# Side-chain changes in a minibinder against a Janthinobacterium copper(I)-binding protein

The binder covers a patch of strands and loops on a copper(I)-binding protein from Janthinobacterium. This surface offers hydrophobic side chains, a tyrosine and two arginines to a helical minibinder of 83 residues. Nothing here is measured experimentally: the structures and the effects on binding are all computational predictions.

Target sequence: MKTWILAGTLGVCALLANAQTLPDSQTVTIPGGRLHAIELPAHRHLMTAQEFAPFRGGYELANGQVLHLRNAGSIGAFMYARIDDQEEHRIVASSRDTFVALDRQLAMRIDLRDDGSVGGEVLMQVPAEKLANGDLVPAHVQNMGLASR

Starting binder sequence: DLDDELTRLDERDFRRRHGRRLGRYRRLYQRLLRDPAFRRFFLRNLDRFHDFYQRLRRRFRPEDARYMYRYIVIKQFLRARAA

In silico complex, binder last:
């Protein structure tokens, strides 16, 4: 009975096991640090304004773009991410140092180290694109390291 | 109901009724953010409270929106615990 519930009920979750036939945005999240997919968390991590404060500000990405993090003042854990001057995305925490945009366009892990340096990575959803020569570039997730703060 | 709360809010009436208690609501709210029961309650309602705050910001000055938000969220929590 429990095995059939897992197979039947988790048939949608088993899409991860059958990912080769699914959209590029479906990947496997690997425990222990690195992000491999943009997935909404099963359980959100509550982040108060005080807990979020060290993460606020700008982060230079490996491609030269800037990730900006902010929150809605002191009233709660309302957090937002923006790349350069693009539209802001509402984000939620999936752990104490990982955040995911509700529109699944961004995910990030930000390692604030004791020496003041920054590690981690940003995943960005890149839409499908038709090049000038007619070739199609399919939608994919771009992984980009944090270069500096 | 947060829609009903938003409909009933008026800037001058709120300041008149609650103005002397704003610091107390702020301090209570900050203490509740460390309380496990409130944290669970807040997390369950995170999207509803986000929407509610955004709607307050569209109607009221930022300072008033923050105080109204804290008051209403505290009230929602206390009502939920009483049930």
């Amino acid at each position: 009975m429990k095995t059939w519930i897992l197979a039947g009920t988790l048939g949608v979750c088993a899409l991860l096991a059958n990912a080769q036939t699914l959209p590029d945005s479906q990947t496997v999240t690997i425990p222990g640090g690195r992000l491999h997919a943009i997935e909404l968390p099963a359980h959100r991590h509550l982040m108060t304004a005080q807990e979020f404060a060290p993460f606020r500000g700008g982060y230079e990405l490996a491609n030269g773009q800037v990730l900006h993090l902010r929150n809605a003042g002191s009233i709660g854990a309302f957090m937002y991410a923006r790349i350069d001057d693009q539209e802001e995305h509402r984000i939620v925490a999936s752990s104490r140092d990982t955040f995911v945009a509700l529109d699944r366009q961004l995910a990030m892990r930000i390692d604030l180290r004791d020496d003041g340096s920054v590690g981690g990575e940003v995943l960005m959803q890149v839409p499908a694109e038709k090049l000038a020569n007619g070739d199609l570039v399919p939608a994919h997730v771009q992984n980009m390291g944090l270069a500096s703060r | 109901d947060l829609d009903d709360e938003l409909t009933r809010l008026d800037e001058r009436d709120f300041r008149r009724r609650h103005g002397r208690r704003l610091g107390r609501y702020r301090r209570l709210y900050q203490r509740l953010l460390r309380d496990p029961a409130f944290r669970r309650f807040f997390l369950r309602n995170l999207d509803r409270f986000h929407d509610f705050y955004q709607r307050l910001r569209r109607r009221f000055r930022p300072e008033d929106a923050r105080y109204m938000y804290r008051y209403i969220v505290i009230k929602q929590f206390l009502r939920a615990r009483a049930a």

At the start, binder helix 3 lies against target L46 and F78, hydrogen-bonds to Y80 and forms salt bridges with R44, E51 and R90. Helices 2 and 4 meet the target loop around I75.

## 1. H50F

Changing binder H50, in helix 3, to phenylalanine is predicted to be strongly deleterious. The histidine rests against target F78 and R90 and hydrogen-bonds to Y80. Phenylalanine cannot form that bond, which may contribute, but the variant has no reliable modelled placement to inspect.

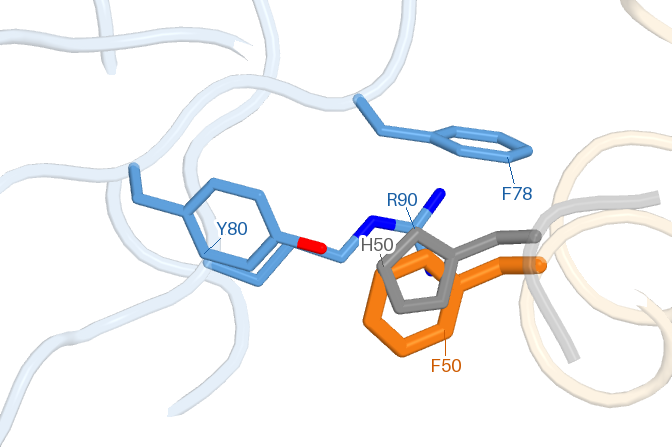
H50F beside target F78, Y80 and R90, with the old side chain gray, the new one orange and target residues blue. These views use one predicted model apiece and draw its polar contacts as dashes; a bond that most other predictions lack is treated as absent in the text.

## 2. L43F

The helix 3 change L43F is predicted to be neutral, and leucine stays. Leucine contacts target R44 and L46, whereas phenylalanine reaches L46, M47, T48 and A77. Binder F42 gains target G76, but binder R39 and F42 stop packing against target L46, and binder R70 loses its hydrogen bond to target S74. The gains and losses appear to cancel.

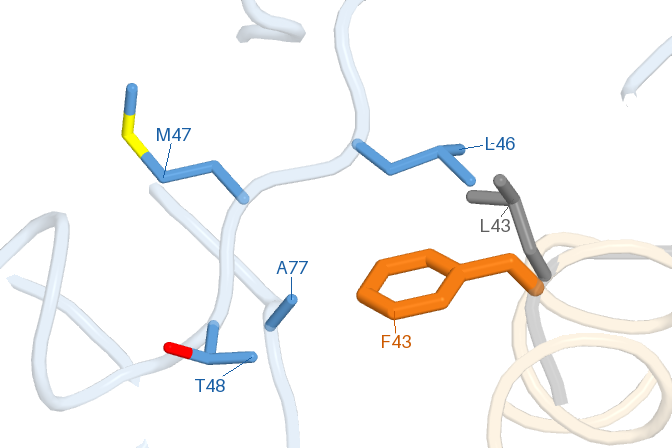
L43F near target L46, M47, T48 and A77, with the old binder superposed on the new pose.

## 3. Y69F

With Y69F in helix 4, the binder is much more likely to bind, by the model, and becomes the best design so far. Both rings contact target I75 and F78, so removing the hydroxyl may better suit these nonpolar neighbours. Binder R39 also gains a hydrogen bond to the backbone of target L46.

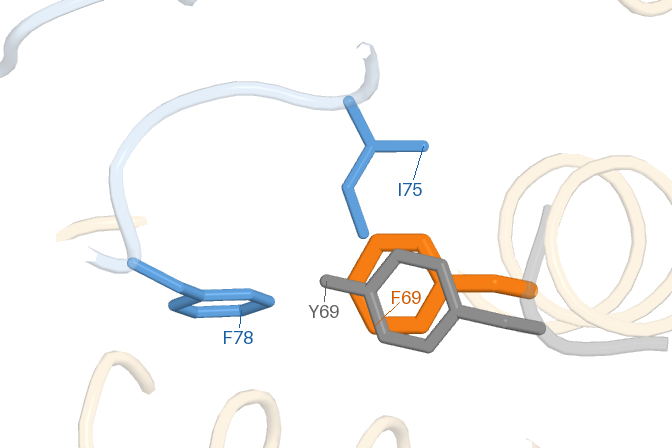
Y69F beside target I75 and F78.

## 4. H50E

Glutamate in place of binder H50 is predicted to be strongly deleterious. It keeps the contacts with target F78 and R90 and the hydrogen bond to Y80, while binder Y29 gains contact with target I75. The contacts therefore do not explain the result. One possibility is the cost of partly burying a carboxylate, even near an arginine.

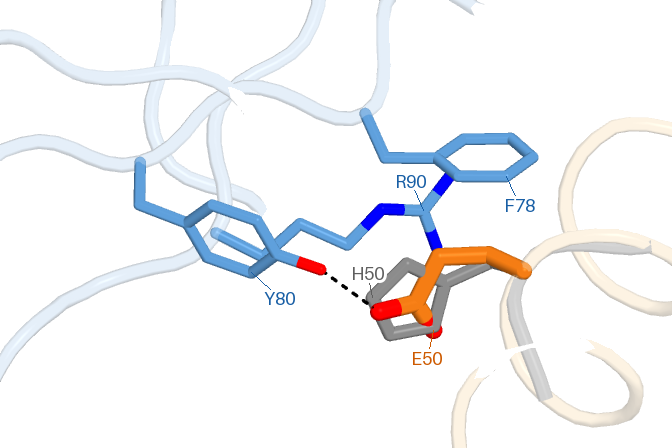
H50E with target F78, Y80 and R90.

## 5. Y53M

By the model, Y53M in helix 3 makes binding far less likely. Tyrosine spans target A72, I75 and F78, while methionine retains only the last two. A broad, rigid ring probably fills this space between loop and strand better than a flexible chain.

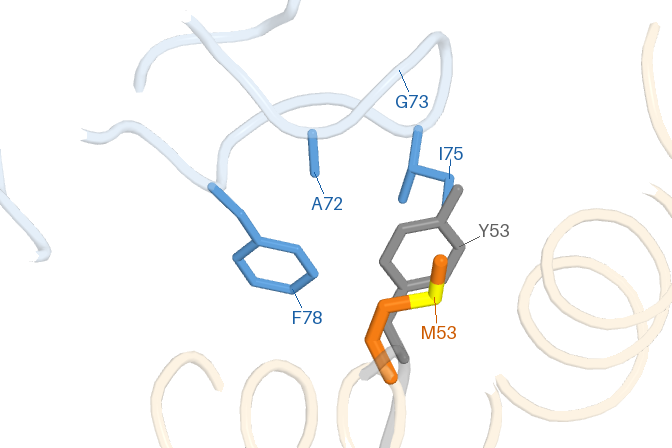
Y53M among target A72, G73, I75 and F78.

## 6. L33Y and H50R

Together, L33Y in helix 2 and H50R in helix 3 are predicted to be highly deleterious. Beforehand, binder L33 contacts target T48, and H50 engages target F78, Y80 and R90. The variant cannot be placed with confidence, and this round alone does not separate the two changes.

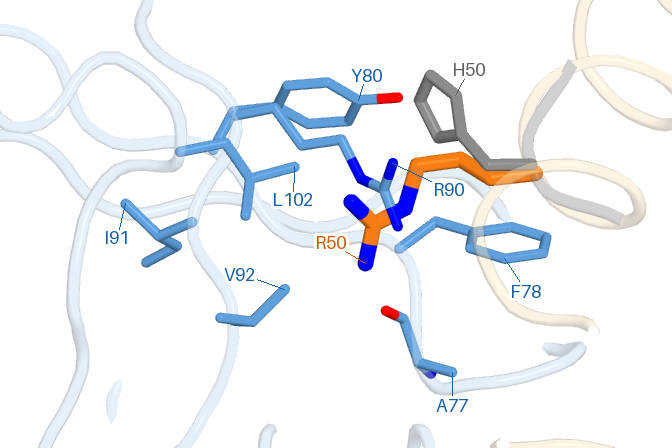
H50R superposed on the earlier design's pose, near target F78, Y80, R90 and V92.

## 7. L46V

Valine at binder position 46, in helix 3, leaves the design less likely to bind, by the model. Leucine sits against target R44 and F78, whereas valine only grazes these and R90. Binder L43 also loses target R44. The shorter side chain seems to lack the necessary reach.

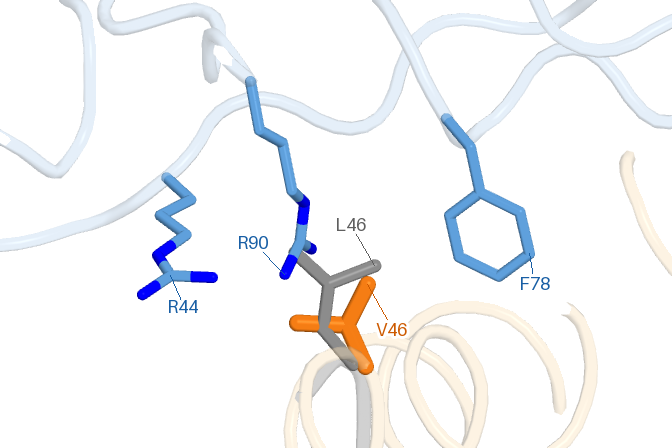
L46V near target R44, F78 and R90, with the old binder superposed on the new pose.

## 8. Q54Y and R57P

The helix 3 pair Q54Y and R57P is predicted to be deleterious. Binder Q54 only brushes target Y80, while tyrosine packs against it and forms a hydrogen bond. Position 57 has no persistent target contact before or after. Proline may disturb the helix enough to outweigh the added contact, although neither change is tested alone.

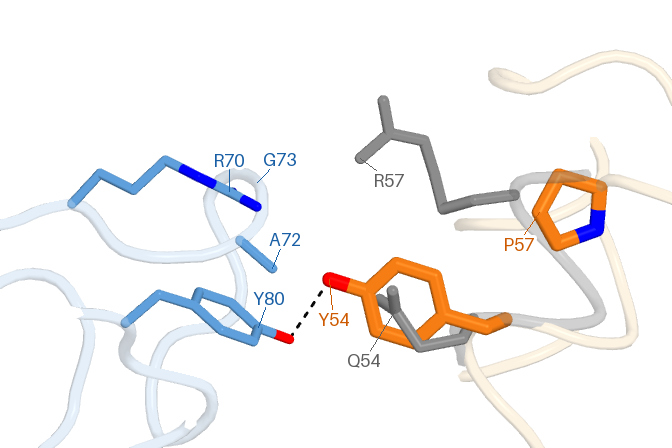
Q54Y and R57P with target R70, A72, G73 and Y80.

## 9. D47P and D64F

Combining D47P in helix 3 with D64F in helix 4 makes binding much less likely, by the model. Binder D47 forms salt bridges with target R44 and R90, while D64 has no lasting target contact. No dependable pose emerges for the variant. Losing the salt bridges and putting proline in a helix are plausible causes, but D64F may contribute.

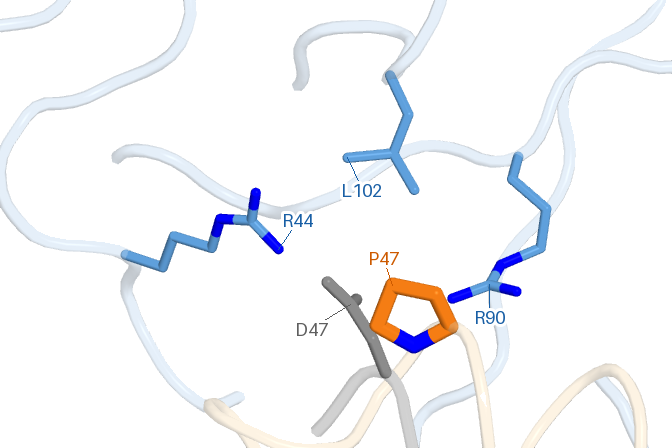
D47P beside target R44, R90 and L102.

## 10. L46F

A strongly deleterious effect is predicted for binder L46F. Leucine contacts target R44 and F78; phenylalanine keeps F78 but trades R44 for A77 and R90. Binder L43 again loses target R44. Since both valine and phenylalanine fare worse, the site appears to select for shape as well as hydrophobicity.

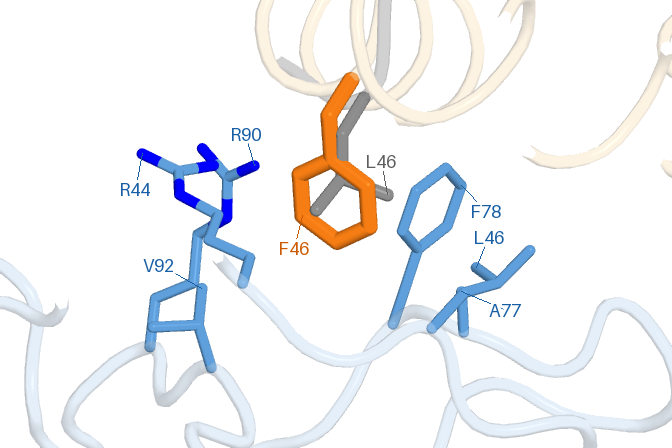
Binder L46F among target R44, L46, A77, F78, R90 and V92.

## 11. L43S and L46Q

The binder carrying L43S and L46Q is far less likely to bind, by the model. The two leucines together cover target R44, L46 and F78. Serine makes no stable contact, and glutamine offers only a hydrogen bond to target R44, which apparently cannot replace the lost nonpolar packing.

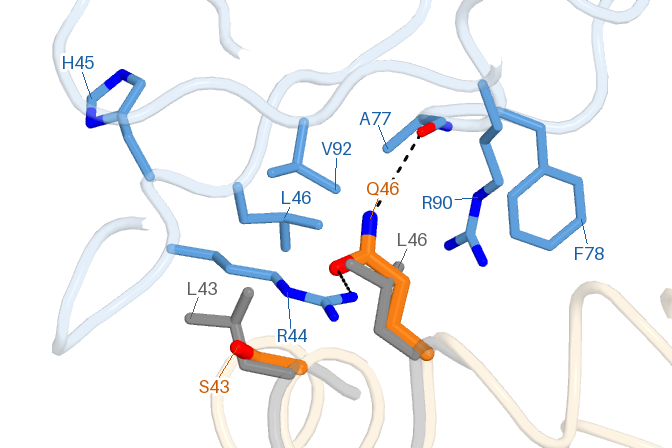
Binder L43S and L46Q near target R44, H45, L46 and F78.

## 12. F49L and R57E

F49L and R57E, both in helix 3, are predicted to be beneficial together and join Y69F in the best design so far. Either residue at position 49 only skims target F78, and neither at 57 holds a target contact. Binder R66 gains contact with target G73. These small differences do not clearly explain the gain or show which change supplies it.

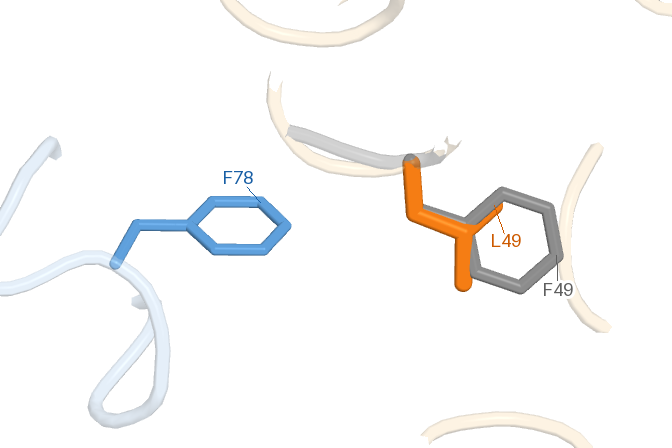
F49L beside target F78.

## 13. L43D and H50R

Pairing L43D with H50R is predicted to be strongly deleterious. Binder L43 had rested on target R44 and L46, and H50 on target F78, Y80 and R90, with a hydrogen bond to Y80. The variant's placement is uncertain. Both changes put charge into packed positions, and either could be costly.

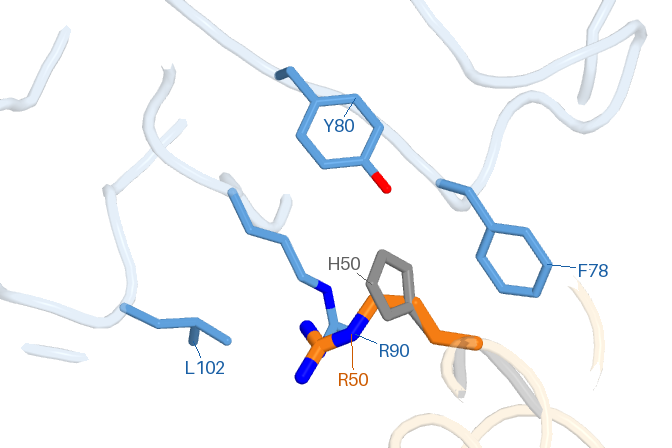
H50R from the double variant, overlaid on the earlier pose with target F78, Y80, R90 and L102.

## 14. H50R

On its own, H50R makes the design far less likely to bind, by the model. Again there is no trustworthy pose. Arginine may be too long for the histidine's place by target F78 and Y80, and may repel target R90. This change could suffice to explain rounds 6 and 13, without showing that its partners there are harmless.

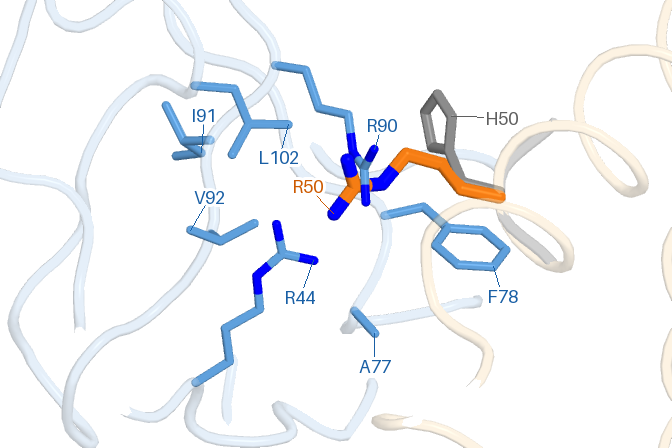
H50R overlaid on the earlier pose, near target R44, F78, R90 and L102.

## 15. R66E

In helix 4, R66E is predicted to be neutral and is not carried forward from this round. Arginine lies against target G73, whereas glutamate hydrogen-bonds to the backbone and side chain of target S74. The new bonds may merely offset the lost packing and the cost of displacing water.

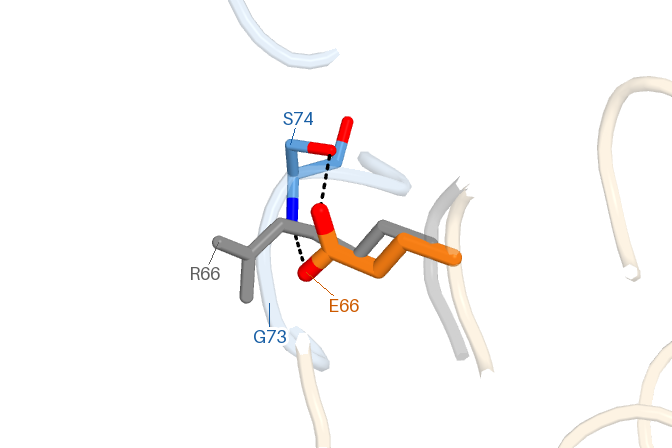
R66E with target G73 and S74.

## 16. L33S and F42L

Binding becomes much less likely, by the model, with L33S in helix 2 and F42L in helix 3. Position 33 loses target T48, and position 42 keeps target L46 but loses F78. Although binder L49 gains target F78, binder R39 loses its backbone hydrogen bond to target L46, and binder L46 loses target R44. The smaller side chains probably loosen this region, in unknown proportions.

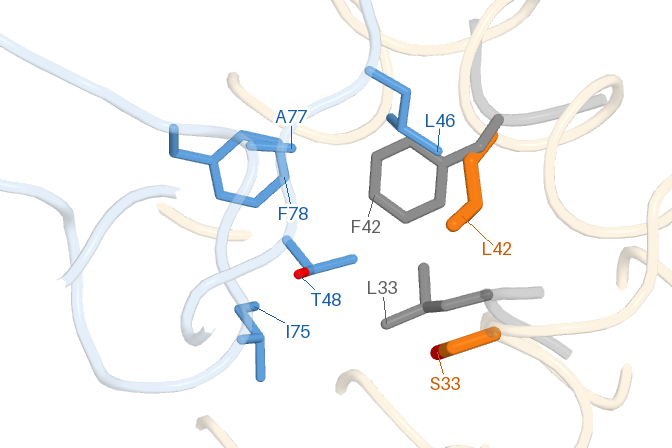
L33S and F42L with target L46, T48, I75, A77 and F78.

## 17. R66E and R70Y

The helix 4 combination R66E and R70Y is predicted to be beneficial and is kept. Binder E66 retains the arginine's contact with target G73 and hydrogen-bonds to the backbone and side chain of S74. Binder R70 had only grazed target S74, while tyrosine packs against I75. Binder F42 also gains target A77. Because R66E alone is neutral in the model, R70Y probably supplies the gain, by itself or in cooperation with E66.

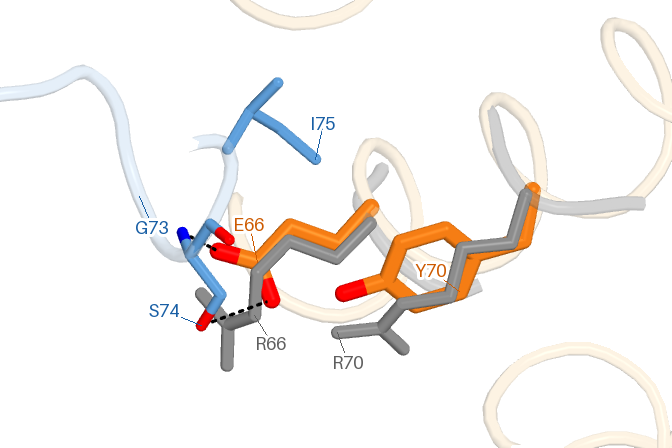
R66E and R70Y beside target G73, S74 and I75.

## What the target wants from a binder

The best design overall carries F49L, R57E, R66E, Y69F and R70Y. By the model, it is far more likely to bind than the start, and its interface is predicted with confidence.

Final binder sequence: DLDDELTRLDERDFRRRHGRRLGRYRRLYQRLLRDPAFRRFFLRNLDRLHDFYQRLERRFRPEDAEYMFYYIVIKQFLRARAA

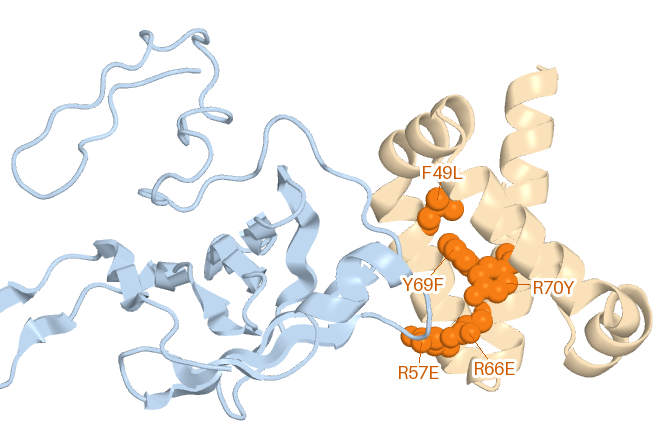
The final complex, with the target pale blue, the binder pale orange and side chains that differ from the start as orange spheres.

The predictions favor nonpolar and aromatic cover over target I75 and F78, supplied by binder F42, L46, L49, Y53, F69 and Y70. They prefer leucine at binder position 46, tyrosine over methionine at 53, and phenylalanine over tyrosine at 69. Binder L33 and L43 extend the packing to target T48 and L46, respectively, and position 43 also tolerates phenylalanine.

Around this core, the favored design keeps binder H50 hydrogen-bonded to target Y80, D47 paired with target R44 and R90, and R39 bonded to the backbone of target L46. Binder E66, accompanied by Y70, engages target S74. The predictions argue against phenylalanine, glutamate or arginine at binder position 50. On the less direct evidence of paired changes, they also disfavor proline in helix 3 and smaller or polar replacements for binder L33, F42 and L43.